# Designing a minibinder against an Aspergillaceae cytochrome b5 heme-binding domain-containing protein

Target sequence: MPTPNNNLDPPRYDPISFEELTQSDGSHPNRPILVAIKGVVFDVSSNPAFAPGGCYHVFAGKDASHAMACSSRNPKDCTAECHDIGDAEQTILDEWFECYRRKYNIVGTVMEGDQDEREDADTEDIF

Starting binder sequence: SASERLRRRLEFALDELMSFGPSSEFESFAREMRALMRSPSEEAERRFNRVLVRFLRAMREEERR

The two are predicted to dock like this:
């Protein structure tokens, strides 16, 4: 049956550490499978494509923003860094993000210095 | 290669959209995407972007109004 996931929980925006995200990759039976897109963390456990062996398992426990923008399943594209994408790729990312918002529960936001502390990054290691 | 990159991008989009469930518009989308592979080019890459965005927006409008 197609899954119209209109029984979504209210979004949660609690911080989720990068380490917690990384451990939520489908290898632990008591953890959800999480994917971050545009700094927002989605619970994708309902979709077997993200489980081990699935065609999107490469995204499990990772930030998929760059990969979604570029329509890529290459593991090296699983990063939040999108400074090298053009307007068309940014639009694609935004549309995928909206699709995920309608299908999956939002369970937090990525709490990393890079995502939330952009004004602080000028002094040391931005880029 | 550019042809190989376009193929991977098409397969990504088709697989992801299939996971959202069947749609009468999906067949038209899939046909259009496969036609791009018959003539890979920079124009086909730009058209891939436009077609994908159009379909994602259409899906969103049809699901929740």
């Amino acid at each position: 049956m197609p899954t119209p996931n209109n029984n979504l929980d209210p979004p949660r925006y609690d911080p989720i550490s990068f380490e917690e995200l990384t451990q939520s990759d489908g290898s632990h039976p008591n953890r959800p499978i999480l994917v971050a897109i545009k700094g927002v963390v989605f619970d994708v456990s309902s979709n077997p494509a993200f489980a081990p062996g699935g065609c999107y398992h490469v995204f499990a426990g990772k930030d998929a923003s760059h990969a979604m923008a570029c329509s890529s399943r290459n593991p090296k594209d699983c990063t939040a860094e999108c400074h090298d994408i053009g307007d068309a790729e940014q639009t694609i990312l935004d549309e995928w993000f909206e699709c995920y918002r309608r299908k999956y529960n939002i369970v937090g936001t990525v709490m990393e210095g890079d995502q939330d502390e952009r004004e602080d990054a000028d002094t040391e290691d931005i880029f | 290669s550019a042809s190989e990159r376009l193929r991977r991008r098409l397969e990504f989009a088709l697989d992801e959209l299939m996971s959202f469930g069947p749609s009468s518009e999906f067949e038209s989308f899939a046909r259009e995407m496969r036609a791009l592979m018959r003539s890979p080019s920079e124009e086909a890459e730009r058209r891939f972007n436009r077609v994908l965005v159009r379909f994602l927006r259409a899906m969103r409008e049809e699901e929740r109004r």

All structures and binding outcomes described here were computed, not measured in experiments.

## The end of helix 3

For the E63->L mutant, the predicted binding affinity improved. The binder's glutamate had only grazed target R102, whereas leucine rested against both C99 and R102, suggesting that this patch suited a nonpolar side chain. The mutant became the parent sequence.

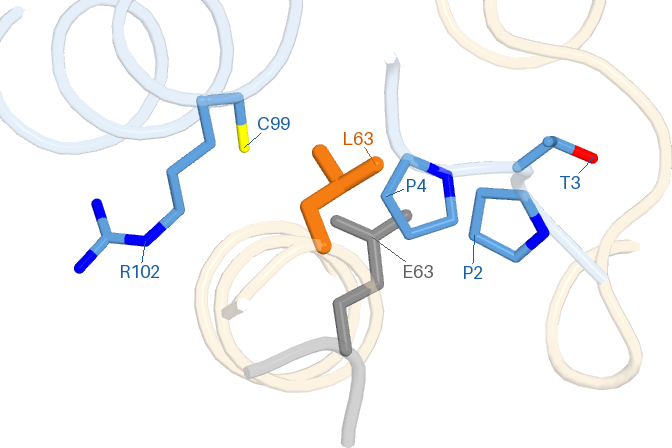
E63->L, with the old side chain in gray, the new one in orange, and target residues including C99 and R102 in blue. Only one of the repeated predictions is pictured each time, with dashes for its possible hydrogen bonds; a bond that most other predictions lack is treated as absent in the text.

## The face of helix 1

Carrying E11->Q + S19->E, the binder was predicted to bind worse than the parent sequence, which was kept. Position 11 remained peripheral. Position 19 exchanged its hydrogen bonds with target N47 for contact with Y56 and a backbone hydrogen bond with K103, while binder F20 lost its own bond to K103. Neither mutation could be blamed alone.

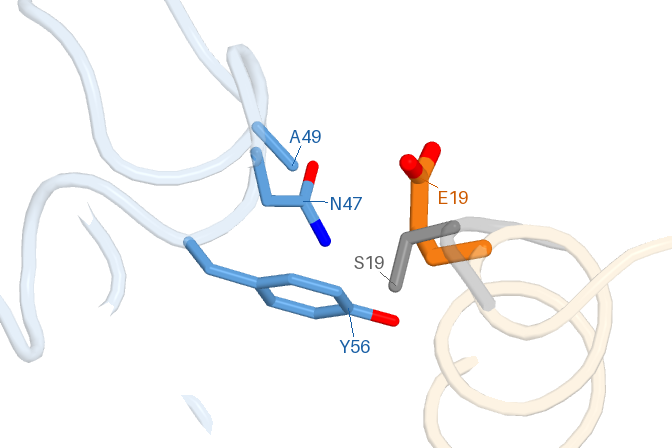
S19->E beside target N47, A49 and Y56.

The binder bearing F12->W + R60->I was modelled to stick far worse than the parent sequence. Binder F12 had nestled among target Y56, F59, M68, S71, S72, R73 and W96; tryptophan kept most of these neighbours but no longer lay against Y56. On helix 3, isoleucine gave up the salt bridge to target E95. Either the added bulk or the missing charge could have been responsible.

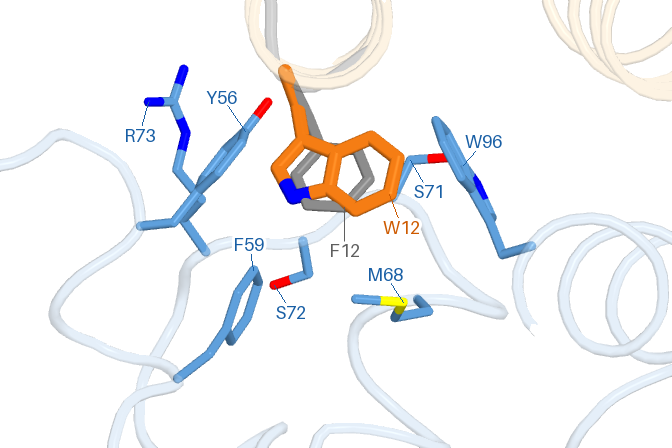
F12->W among target Y56, F59, M68, R73 and W96.

For the S19->D mutant, the computed affinity declined. Aspartate hydrogen-bonded with target N47, Y56 and K103, but binder F12 lost its hold on Y56, and F20 its backbone bond with K103. The new interactions apparently came at the expense of more useful ones.

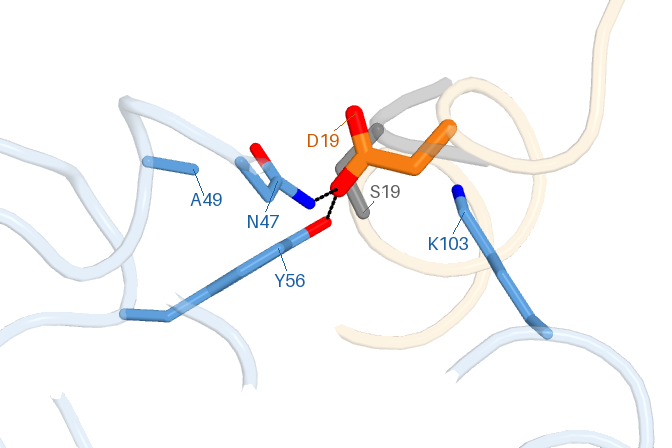
S19->D near target N47, A49, Y56 and K103.

Carrying R9->W + F12->W, the binder was expected to bind far worse than the parent sequence. Both original residues had touched target S71, but the mutant could not be placed reliably, leaving its contacts unknown. Another large loss involving W12 suggested that the pocket disfavored the bigger ring, although that mutation was never tested alone.

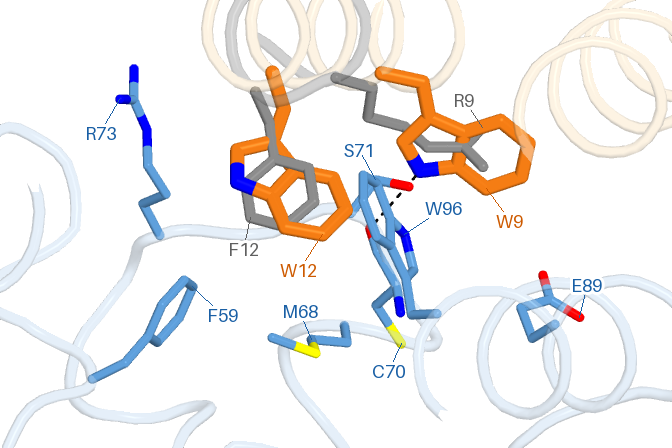
R9->W + F12->W, with target residues including M68, S71, R73 and W96.

## Around target E95 and W96

The binder bearing E11->D + L56->F was predicted to hold the target far more weakly than the parent sequence did. Position 11 again made little contact. On helix 3, phenylalanine kept leucine's contacts with target E95 and W96 and reached C99, yet binder S19 and F20 lost hydrogen bonds. The larger side chain may have shifted how helix 1 sat.

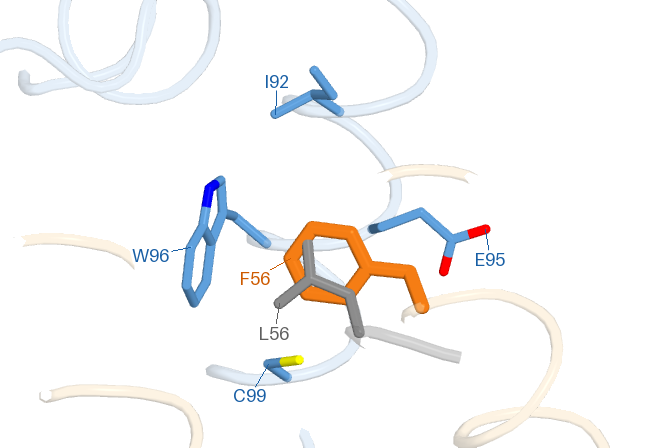
L56->F beside target I92, E95, W96 and C99.

For the E16->L + L56->E + R65->H mutant, the modelled affinity fell steeply, and no dependable binding pose emerged. Binder E16 had hydrogen-bonded with target Y56 and Y100, while the terminal R65 had scarcely met the target. Removing that polar group at 16 and placing a charge beside target W96 were both plausible causes.

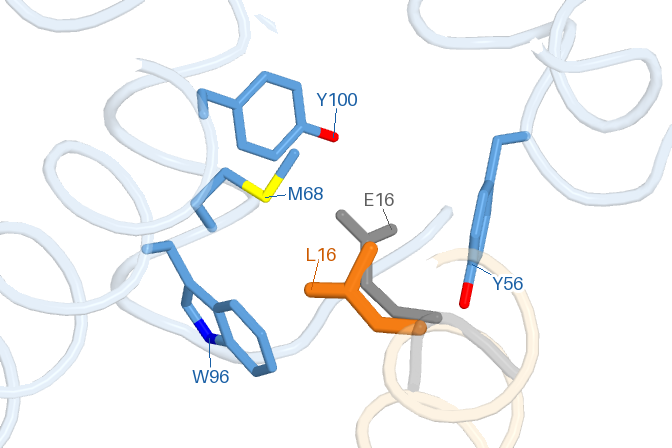
E16->L with target Y56, M68, W96 and Y100.

Carrying R60->F, the binder was computed to bind worse than the parent sequence. Phenylalanine preserved contact with target E98 and R102 but could not form the salt bridge to E95, and binder F48 lost touch with target S71. A positive charge at position 60 therefore seemed useful.

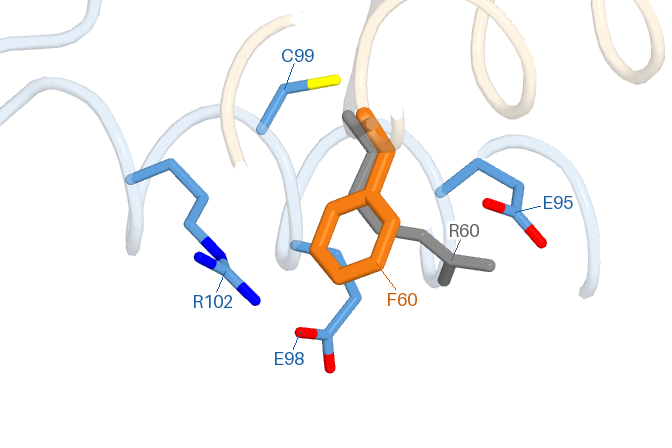
R60->F near target E95, E98, C99 and R102.

The binder bearing S23->I + R60->K + R64->S was predicted to stick better than the parent sequence. Both arginines had placed positive charge close to target R102. Lysine kept the E95 salt bridge without that close approach, and serine hydrogen-bonded to R102, while loop position 23 made no lasting contact before or after. Relief of repulsion was a likely explanation, though no mutation was isolated. All three were carried forward.

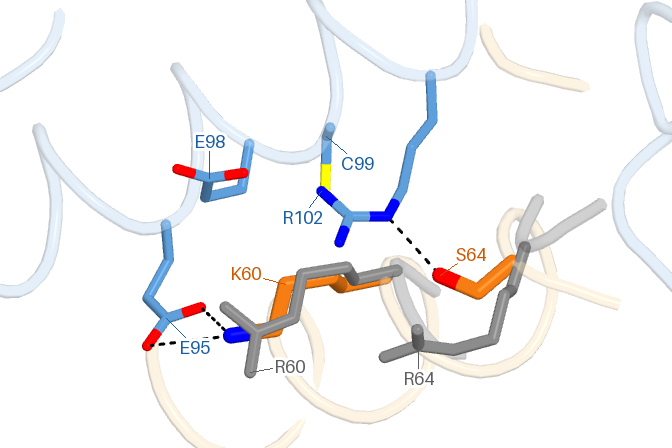
R60->K + R64->S near target E95, E98, C99 and R102.

## The surface from target I92 to K103

For the L52->M mutant, the expected affinity decreased. Leucine, on helix 3, had touched target I92, and methionine reached W96 as well. Binder R5 gained a salt bridge to target E89, but binder E16 lost its packing against target M68 and Y100. Longer reach apparently did not give a better overall fit.

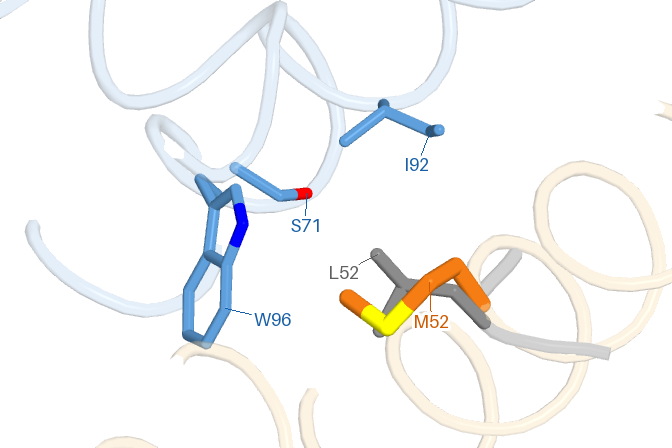
L52->M beside target S71, I92 and W96.

Carrying M59->L + E62->H, the binder was predicted to bind much like the parent sequence, which was retained. Leucine took over methionine's contact with target C99, as might be expected of a conservative exchange. Position 62 went from brushing target M1 and P2 to having no steady partner, and binder F20 lost its backbone bond with target K103.

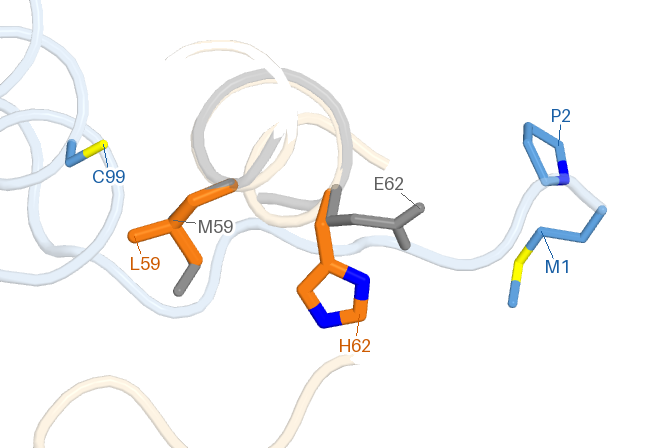
M59->L + E62->H with target M1, P2 and C99.

The binder bearing F20->Y was modelled to stick less well than the parent sequence. This helix 1 phenylalanine had lain against target W96, C99, Y100, K103 and Y104, but tyrosine retained only K103. Binder E16 also lost its hydrogen bond to target Y100. The added hydroxyl may have been hard to accommodate on this largely nonpolar surface.

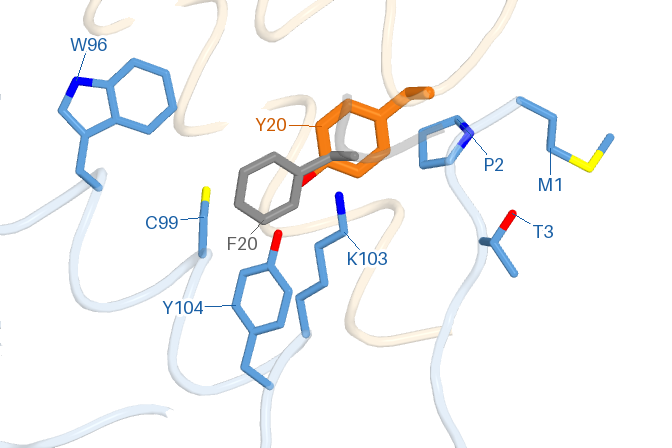
F20->Y with target residues including W96, C99, K103 and Y104.

For the F12->M + L52->D mutant, the computed affinity dropped sharply, and the binder's placement became uncertain. The mutations removed the aromatic ring from the pocket around target F59 and introduced a charge where leucine had met target I92. Either could have undermined hydrophobic packing.

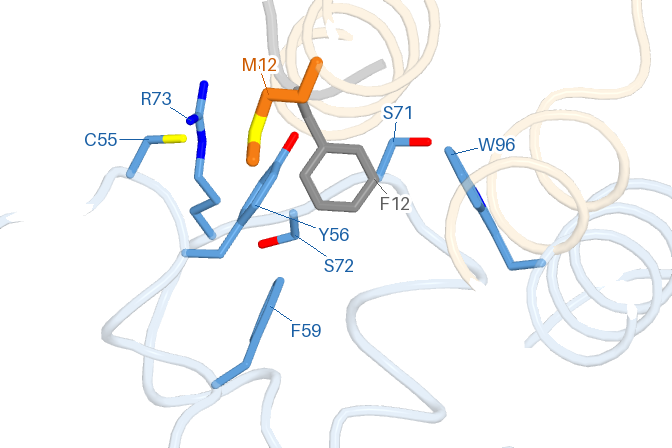
F12->M, laid onto the earlier design's pose, among target residues including Y56, F59, R73 and W96.

Carrying L52->V + E62->F, the binder was predicted to bind better than the parent sequence. The smaller valine still touched target I92, while phenylalanine found no steady partner. On helix 1, D15 gained contact with target C55, and E16 formed a salt bridge to target K103 while giving up its Y100 hydrogen bond and its packing against Y56 and M68. Contacts at the mutated sites did not explain the gain, which may have been indirect. Both mutations entered the parent sequence.

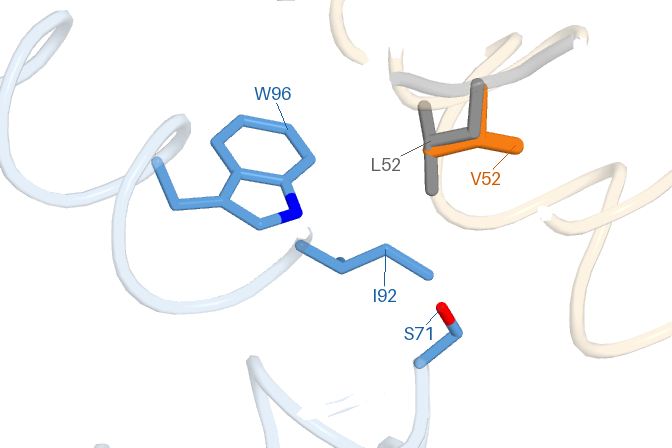
L52->V beside target S71, I92 and W96.

## The edges of the interface

The binder bearing R8->I + R57->F + L63->M was expected to stick far worse than the parent sequence, and it adopted no trustworthy pose. Binder R8 had been marginal, but R57 had formed a salt bridge with target E95, and L63 had leaned on target C99 and R102. Losing the salt bridge was one possible cause.

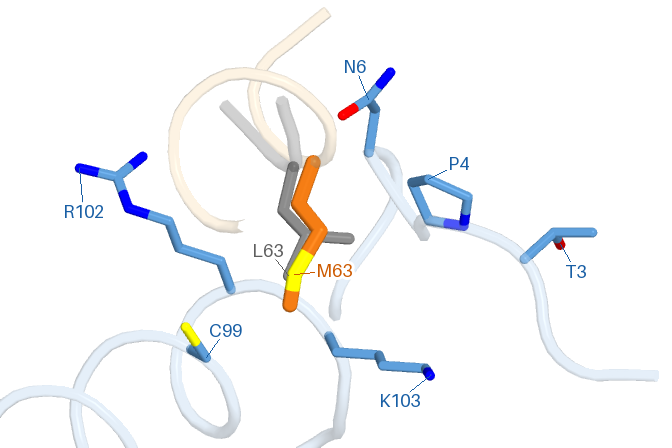
L63->M with target residues including C99, R102 and K103.

For the S19->E + P40->L + V52->M mutant, the predicted affinity held about steady, and the parent sequence stayed. Position 19 hardly met the target, loop position 40 made no stable contact, and methionine again reached target W96. Binder E16 gained a hydrogen bond with target Y56 as F12 lost its own, so gains and losses may have cancelled.

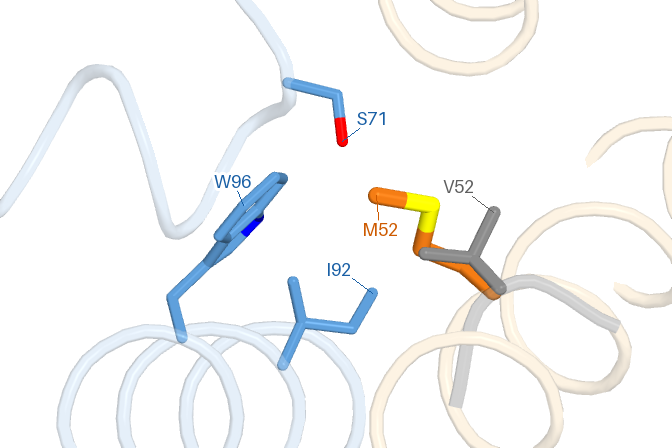
V52->M beside target S71, I92 and W96.

Carrying S19->E + F62->E, the binder was computed to bind far worse than the parent sequence. E19 engaged target A49, Y56 and K103, and E62 touched target P2. However, binder D15 lost target C55, and binder E16 lost its salt bridge to K103. These contacts had arrived with V52 and F62, and perhaps mattered more than their replacements.

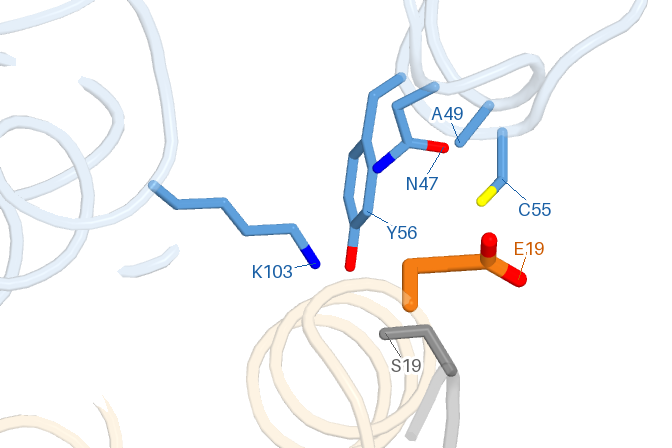
S19->E near target N47, A49, C55, Y56 and K103.

The binder bearing S19->E + V52->M + F62->E was predicted to stick worse than the parent sequence. E19 lay against target A49 and Y56, M52 reached target W96, and E62 had no steady partner. The same C55 contact and K103 salt bridge disappeared, but the decline was milder than in the preceding mutant, suggesting that the effect of methionine at 52 depended on the surrounding sequence.

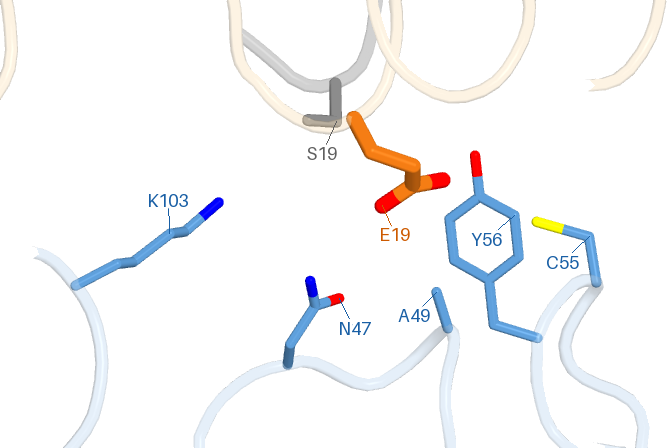
S19->E in the triple mutant, with target N47, A49, C55, Y56 and K103.

## The interface as a whole

The best design combined S23->I + L52->V + R60->K + E62->F + E63->L + R64->S. It was predicted to bind far better than the starting design, with a confidently modelled interface.

Final binder sequence: SASERLRRRLEFALDELMSFGPISEFESFAREMRALMRSPSEEAERRFNRVVVRFLRAMKEFLSR

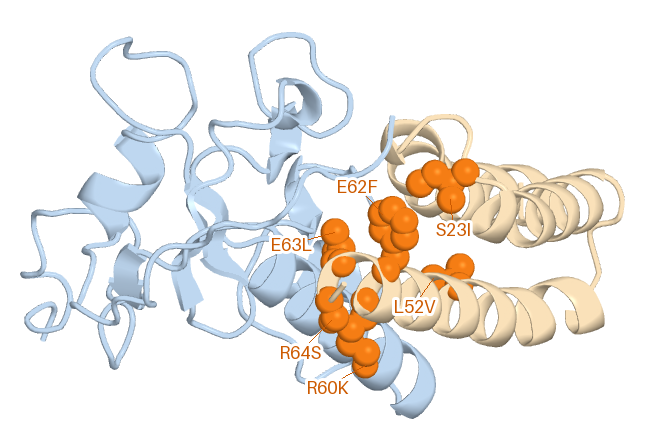
The final complex, with the target in pale blue, the binder in pale orange, and side chains that differ from the start as orange spheres.

On helix 1, the predictions favored phenylalanine at 12, in the pocket formed by target F59, M68, S71, S72, R73 and W96. Acidic residues at 15 and 16 paired with target R73 and K103, and R9 engaged target C70 and S71. Phenylalanine was preferred to tyrosine at 20, although it was not among the final contacts.

On helix 3, they favored moderately sized nonpolar side chains: V52 against target I92, L56 against W96, and M59 and L63 against C99. Positive residues at 57 and 60 paired with target E95, and a small polar residue at 64 suited target R102. Binder I23 and F62 came with improvements but had no clear contact role.

The predictions argued against aspartate at 19 and against removing the charge at 60, and no mutant with glutamate at 19 improved on its parent. On the weaker evidence of combined mutations, they also disfavored replacing F12 or R57, enlarging L56, returning F62 to glutamate, and placing acidic residues at 52 or 56.